Target, Type II secretion system protein E from the Terrabacteria group: MVMMAGMELPLKAIREQVASSIELIIHQERLKDGTRKVVKVSEVQGMEGDTIVMQDLFVFHYAGIQNGIVKGNLKATGLRPQFLSKLTANGIEIPESVFEK

Starting minibinder: MDEELEKFIKLIYENFDELDEESSQDAISILVQLAKSIKKGKFKDAELTKIETKDSTIYVLRVKKDGKVFLRIIFETEKDN

Backbone model:
């Protein structure tokens, strides 16, 4: 039996997923300049075997180093989240323009 | 629970260093809008769970509606040192 530590932890958090639930993963890393930045925001789409299928909604785009500080920004990928309809059905409205490039 | 949601909101702000970039503020805005909508009382039960691994601290916010998990947000942070 082969277990992947990083995959096992997200899998445990996702195992309770039901068809109507929204799953978001926010991944924060410590960059080389010692600052902490969100580098990815993703929506879980499901599973293919043991692999979590995710759609990245925001990804950090590295733009270099200035005065020892990592430069970059978290940019929308342009993909529309599938969970928007679930939010609307429950009275939660987020402008779709937030997810556009 | 308002207390669990407030802890999660505080956690989000503490892990977003004061960023210069506008698009990072958009990602924060999404999370804050979700949290505010949850606080309006449409979702009475929220649970924040902390999971420690060797390299990461993982926070899982579970929000329930009608006894079922409606929303799960997973915030994975890299440990200091």
């Amino acid at each position: 039996m082969v277990m992947m530590a990083g995959m096992e932890l997200p899998l445990k958090a996702i195992r309770e997923q039901v068809a109507s639930s929204i799953e978001l993963i926010i991944h924060q890393e410590r960059l080389k300049d010692g600052t902490r930045k969100v580098v990815k925001v993703s929506e879980v789409q499901g599973m293919e075997g043991d692999t979590i299928v995710m759609q990245d909604l925001f990804v950090f785009h590295y733009a270099g180093i200035q005065n020892g500080i990592v430069k970059g920004n978290l940019k929308a990928t342009g993909l529309r989240p599938q969970f928007l309809s679930k939010l609307t059905a429950n009275g939660i409205e987020i402008p779709e323009s937030v997810f556009e490039k | 629970m308002d207390e669990e949601l407030e802890k999660f909101i505080k956690l989000i702000y503490e892990n977003f260093d004061e960023l210069d970039e506008e698009s990072s503020q958009d990602a924060i805005s999404i999370l804050v809008q979700l949290a505010k909508s949850i606080k309006k009382g449409k979702f009475k039960d929220a649970e924040l769970t902390k999971i420690e691994t060797k390299d990461s601290t993982i926070y899982v916010l579970r929000v329930k509606k009608d006894g079922k998990v409606f929303l799960r947000i997973i915030f994975e942070t890299e440990k200091d040192n």

All structures and binding outcomes here are computed predictions, not measurements.

## Step 1

Computed against the starting design, p.Met1Asn/p.Asp17Gly/p.Gln33Leu/p.Leu71Met is flat for binding. On the binder's third strand, Met71 rests against target Ile22 as leucine did. Gly17 gives up a hydrogen bond to target Arg36, but the binder shifts and its Thr77 bonds to target Gln28 and Arg36, perhaps compensating. The starting design remains the parent sequence, the one on which further substitutions are made.

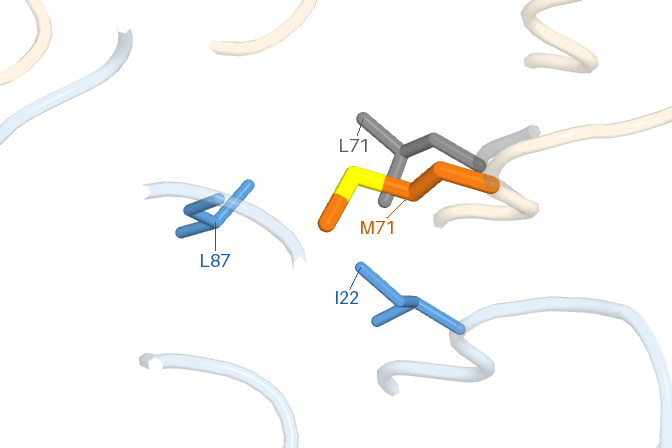
p.Leu71Met beside target Ile22 and Leu87, with the old side chain gray, the new one orange and target residues blue. These views use one predicted model apiece and draw its polar contacts as dashes; the text follows the consensus of the predictions, so the two can differ.

## Step 2

The p.Leu34Ile/p.Val69His/p.Phe70Gln/p.Glu76Thr variant is predicted to bind less avidly than the parent sequence. Binder positions 70 and 76 keep their backbone hydrogen bonds to the target's strand, but Gln70 loses the ring's packing against target Ile22 and Asn90, and Thr76 no longer packs against target His27. Backbone pairing alone seems insufficient.

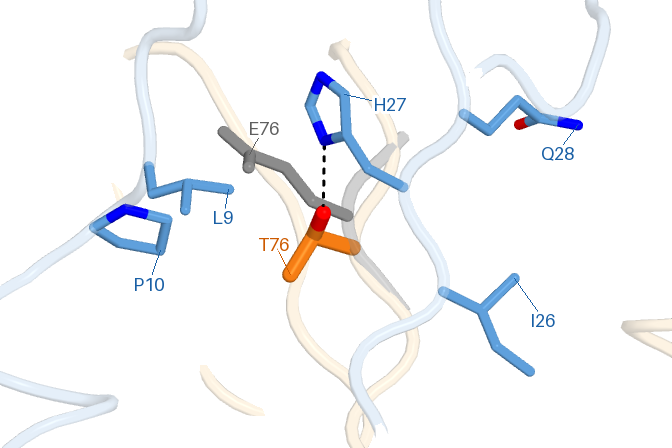
p.Glu76Thr with target Ile26, His27 and Gln28.

## Step 3

Note that p.Ile58Tyr/p.Leu71Met/p.Glu76Lys/p.Glu78Gln is expected to strengthen the complex. Binder Gln78 adds backbone pairing with target Gln28 and lies against target Glu29, while binder Lys76 keeps only its backbone bonds. Removing negative charge near Glu29 plausibly relieves repulsion, though no single substitution can be credited. All four enter the parent sequence.

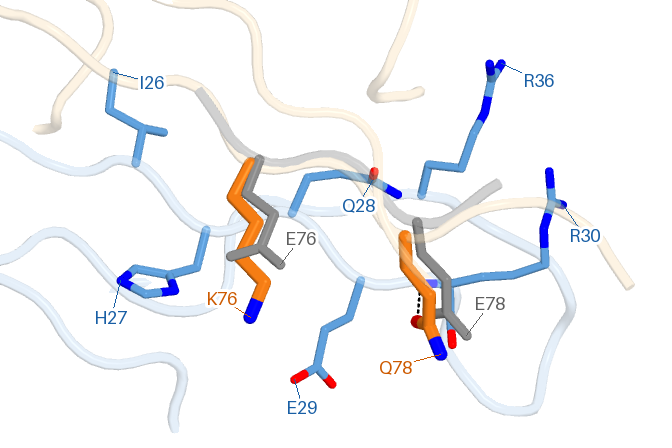
p.Glu78Gln and p.Glu76Lys along target Ile26 to Arg30.

## Step 4

With p.Glu21Lys/p.Gln33Leu, the modelled interaction is undisturbed. Both sit in the binder's second helix, where position 21 makes no lasting contact and Leu33 meets target Ile94 as glutamine did. Neither is kept.

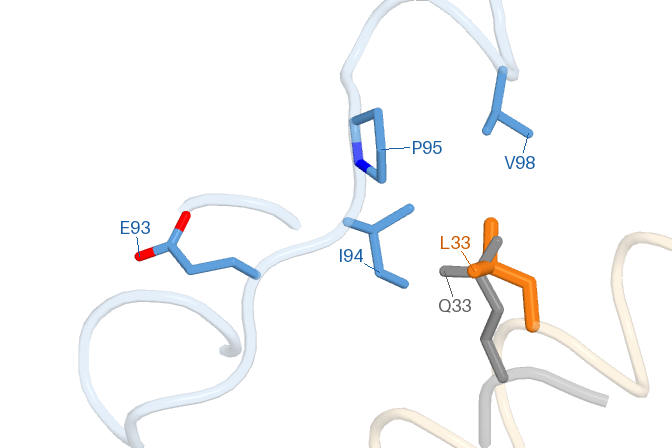
p.Gln33Leu near target Ile94, Pro95 and Val98.

## Step 5

Computed against the parent sequence, p.Asp20Lys/p.Phe70His/p.Thr77Asn is strongly negative for binding. No reliable bound arrangement emerges, so there are no new contacts to read. Binder Asp20 and Thr77 only grazed the target, whereas Phe70 nestled among target Ile22, Leu87 and Asn90, making the more polar histidine the natural suspect.

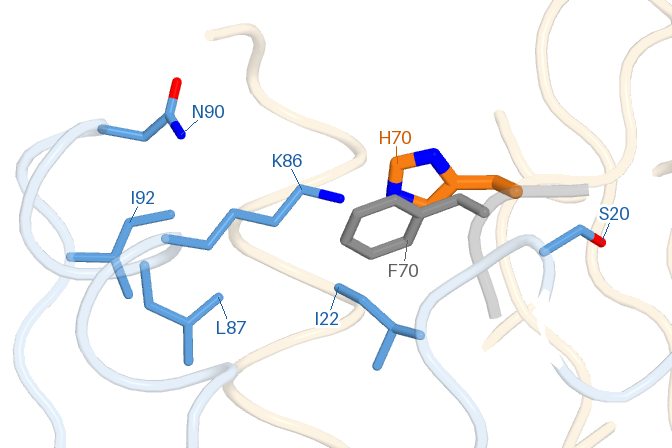
p.Phe70His with target Ile22, Leu87 and Asn90.

## Step 6

The p.Gln25Glu/p.Lys65Phe/p.Phe75Lys variant is predicted to bind far less avidly than the parent sequence. Binder Phe65 cannot supply lysine's hydrogen bond to target Asn90. Binder Lys75 still touches target Ile26 but leaves Gln28, and the binder moves. Placing a charge against hydrophobic Ile26 may add to the cost.

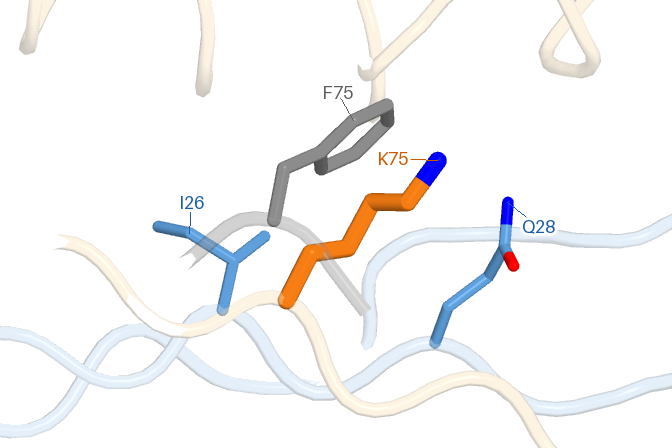
p.Phe75Lys beside target Ile26 and Gln28.

## Step 7

Note that p.Asp20Glu/p.Leu34Gln/p.Phe75Ile/p.Gln78Phe is expected to weaken the complex. In the repositioned binder, Phe78 lies against target Glu29, Arg30 and Arg36 but makes none of glutamine's hydrogen bonds. Binder Gln34 and Ile75 also lose target Leu87 and Gln28, respectively. The new packing apparently cannot repay these losses.

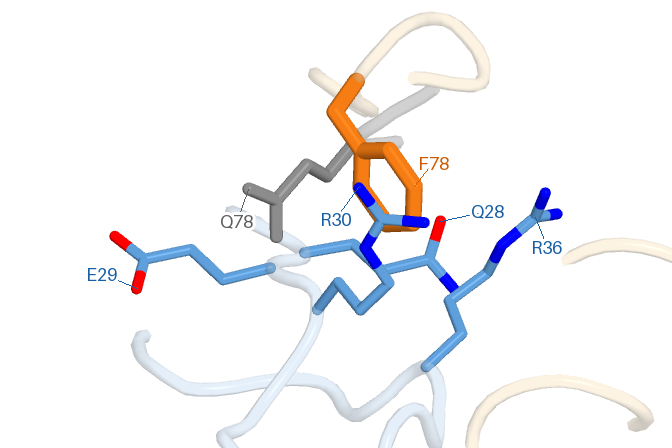
p.Gln78Phe among target Gln28, Glu29, Arg30 and Arg36.

## Step 8

Due to p.Ala27Tyr/p.Gln33Met/p.Phe75Gln/p.Lys76Leu, the predicted interaction is severely undermined. Several contacts actually appear: binder Tyr27 reaches target Phe58, binder Leu76 meets target Met7, and binder Gln75 trades packing for a hydrogen bond with target Gln28. However, the binder shifts and its Leu34 leaves target Leu87. Tyrosine's bulk or the missing ring at 75 may spoil the fit.

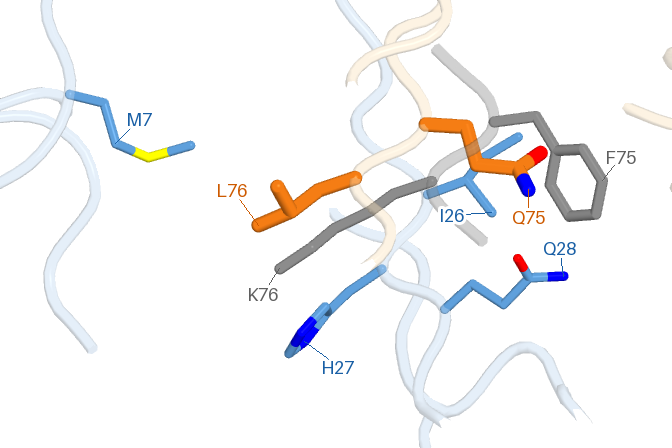
p.Lys76Leu and p.Phe75Gln with target Met7, Ile26, His27 and Gln28.

## Step 9

Computed against the parent sequence, p.Asn15Phe/p.Phe70Leu/p.Ile73Gln/p.Asp80Asn is strongly negative for binding. The binder settles differently: position 70 loses both its packing and its backbone bond to target Ile22, and neutral Asn80 forfeits the salt bridge to target Arg30. Hydrophobicity alone may not suffice at 70, although the accompanying substitutions cloud that reading.

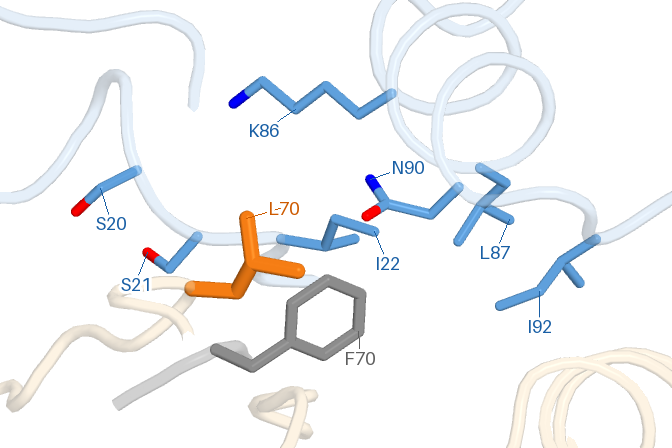
p.Phe70Leu with target Ile22, Leu87 and Asn90.

## Step 10

The p.Phe16Leu/p.Met71Pro/p.Lys76Glu/p.Gln78Glu variant is expected to bind far less avidly than the parent sequence. It cannot be placed on the target with confidence, so any explanation rests on chemistry. Proline lacks a backbone amide hydrogen and probably distorts the binder's pairing strand, while the glutamates restore the charges removed in step 3.

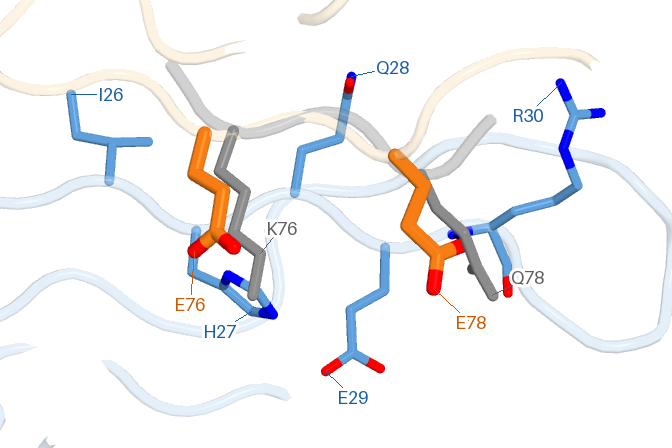
p.Lys76Glu and p.Gln78Glu along target Ile26 to Arg30.

## Step 11

Note that p.Asp17Pro/p.Asp20Glu/p.Gln33Arg is expected to weaken the complex. Pro17, in a binder loop, loses aspartate's hydrogen bonds and salt bridge to target Arg36, and binder Arg33 lets go of target Ile94. The binder also shifts, shedding contacts with target Leu87, Ile92 and Val98, so poorer hydrophobic packing may contribute.

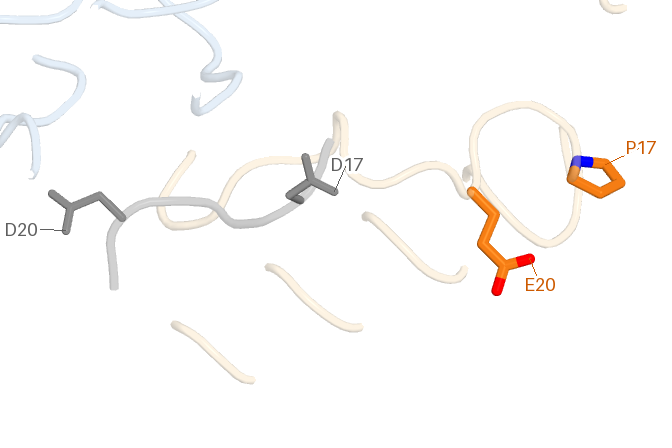
p.Asp17Pro and p.Asp20Glu, with the old binder overlaid on the new pose.

## Step 12

With p.Asp17Glu/p.Lys65Gln, the predicted interaction is essentially undisturbed. Binder Gln65 preserves the hydrogen bond to target Asn90, suggesting that no charge is needed there. Binder Glu17 loses its hold on target Thr35 and Arg36, which appears dispensable or is offset by a new bond from binder Gln78 to that arginine. The parent sequence stays.

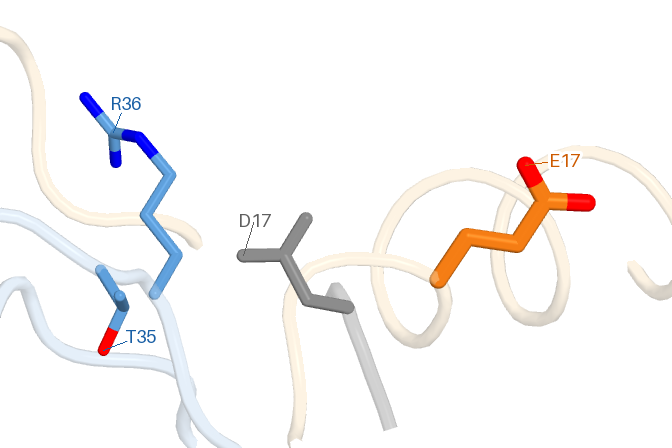
p.Asp17Glu near target Thr35 and Arg36.

## Step 13

Computed against the parent sequence, p.Gln33Leu/p.Ser37Gly/p.Gly41Asn is positive for binding. In the binder's second helix, Asn41 gains packing and a hydrogen bond at the backbone of target Gly91, while Gly37 eases off target Ile92. Binder Ser23 also pairs with the backbone of target Leu74. Since Leu33 brought no evident gain in steps 1 and 4, the other two substitutions are likelier contributors. All three are carried forward.

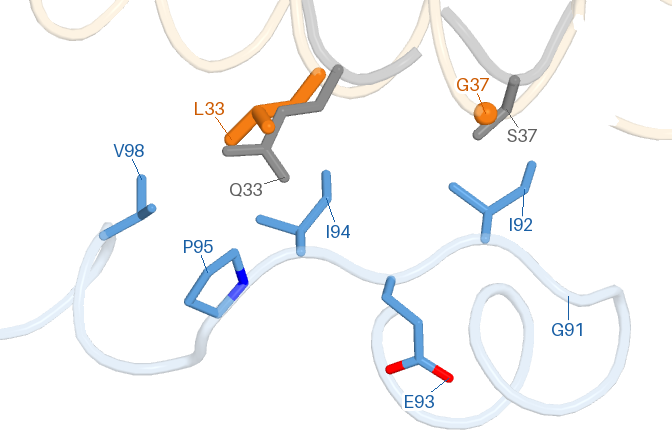
p.Gln33Leu and p.Ser37Gly beside target Gly91, Ile92 and Ile94.

## Step 14

The p.Glu18Lys/p.Asp20Phe/p.Phe75Leu variant is predicted to bind less avidly than the parent sequence. Binder Phe20 finds target Val38, but binder Ser23 loses its bond to target Leu74. Binder Leu75 keeps target Ile26 without covering Gln28. Every replacement of Phe75 has lost that packing, hinting that the ring's broad face matters.

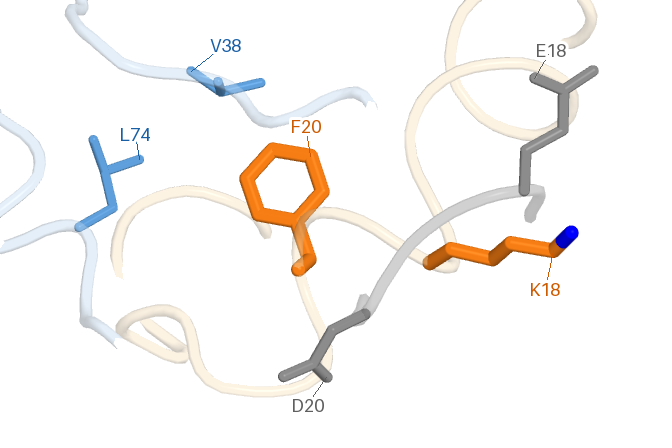
p.Asp20Phe and p.Glu18Lys with target Val38 and Leu74, the old binder overlaid on the new pose.

## Step 15

Note that p.Asn15Lys/p.Ser24Ala/p.Leu33Glu/p.Tyr58Lys is expected to weaken the complex. Binder Ala24 lacks serine's hydroxyl and loses the hydrogen bond to target Val38, while binder Lys58 abandons tyrosine's contacts with target Glu8 and Leu9. Binder Glu33 only brushes target Ile94, probably a poor neighbour for a carboxylate.

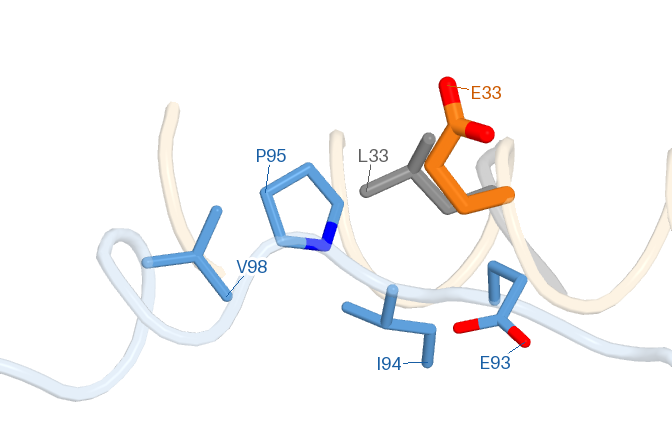
p.Leu33Glu near target Glu93, Ile94 and Pro95.

## Step 16

Due to p.Ile38Leu/p.Ser56Tyr, the modelled interaction is reinforced. Binder Leu38 settles against target Ile92, which isoleucine scarcely reached. On the binder's second strand, Tyr56 spans a gap that serine left, packing against target Glu29 and hydrogen bonding to it; binder Gln78 now bonds to that glutamate too. Either substitution could drive the gain, and both join the parent sequence.

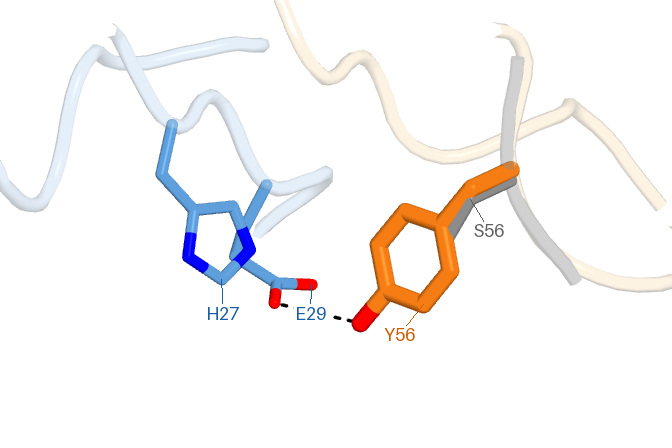
p.Ser56Tyr beside target His27 and Glu29.

## Step 17

Computed against the parent sequence, p.Asn15Leu/p.Leu19Gly/p.Ile30Leu is flat for binding. Binder Leu30 keeps target Phe99 and exchanges target Phe58 for Ile94, so this hydrophobic patch seems to accept either aliphatic shape. Gains and losses elsewhere apparently cancel, and nothing is carried forward.

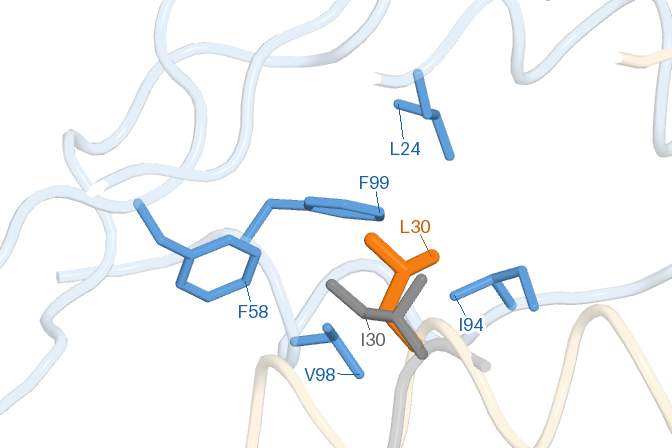
p.Ile30Leu among target Phe58, Ile94 and Phe99.

## Step 18

The p.Met71Phe/p.Lys79Thr variant is expected to bind less avidly than the parent sequence. Binder Phe71 touches more than methionine did, adding target Leu24, Phe83 and Leu87. Yet binder Gln78, next to the new threonine, loses backbone bonds to target Gln28 and Arg36. Loosening this end of the strand may outweigh packing at the other.

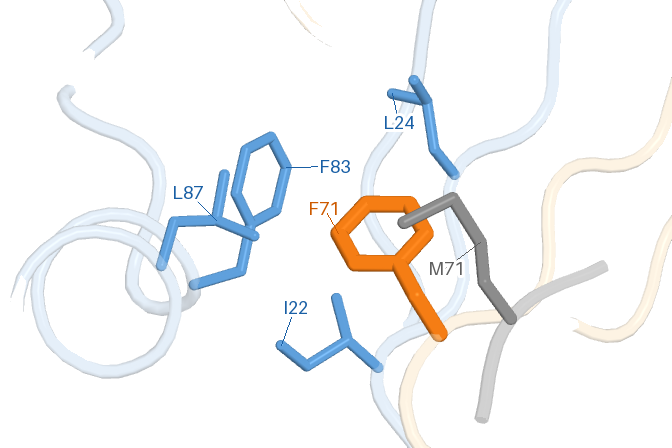
p.Met71Phe among target Ile22, Leu24, Phe83 and Leu87.

## Step 19

Note that p.Ser23Arg/p.Gly37Glu/p.Ile73Val/p.Asp80Ala is expected to weaken the complex. Binder Arg23 loses serine's contacts with target Asn73 and Leu74, and binder Ala80 cannot form salt bridges with target Arg30 and Arg36. Binder Glu37 takes over from Leu38 against target Ile92, and binder Val73 meets target Leu24, seemingly too little in return.

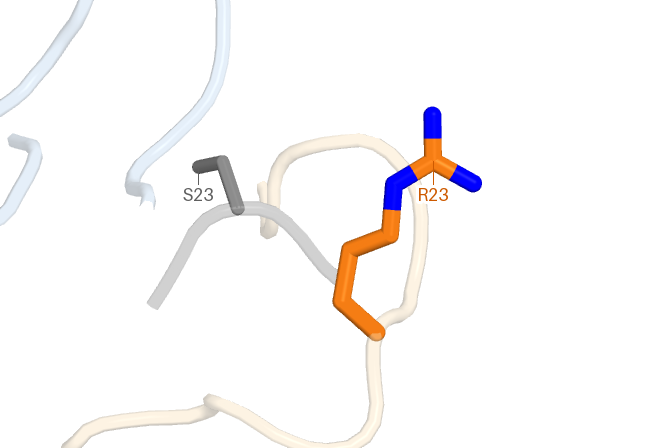
p.Ser23Arg, with the old binder overlaid on the new pose.

## What the target wants

The best design comes from step 16 and is predicted to bind far better than the start, carrying the substitutions of steps 3, 13 and 16: MDEELEKFIKLIYENFDELDEESSQDAISILVLLAKGLKKNKFKDAELTKIETKDYTYYVLRVKKDGKVFMRIIFKTQKDN

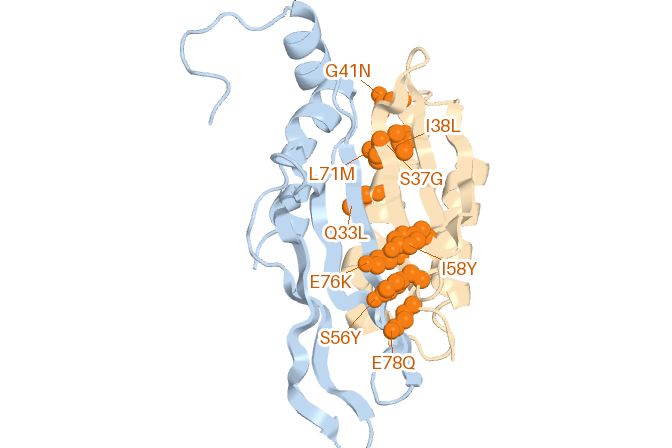
The whole final complex, with the target pale blue, the binder pale orange and side chains that differ from the start as orange spheres.

The predictions favor a binder strand, positions 70 to 78, whose backbone pairs with target Ile22 through Gln28. They favor phenylalanine at 70, against target Ile22, Leu87 and Asn90, and at 75, across target Ile26 and Gln28. Polar partners complete this edge: binder Arg72 for target Glu23, the neutral hydrogen bond donors Tyr56 and Gln78 for target Glu29, and binder Asp80 for target Arg30 and Arg36.

On the binder's second helix, they favor aliphatic side chains at 30, 33, 34 and 38, covering target Phe58, Leu87, Ile92, Ile94 and Phe99. Small residues suit binder positions 23, 24, 27 and 37, and asparagine at 41 reaches the backbone of target Gly91.

They disfavor replacing either phenylalanine, putting proline in the pairing strand, placing acidic residues at binder positions 33 or 78, and gaining bulk at the expense of backbone hydrogen bonds. Because substitutions always come in groups here, each preference for a single position remains an inference.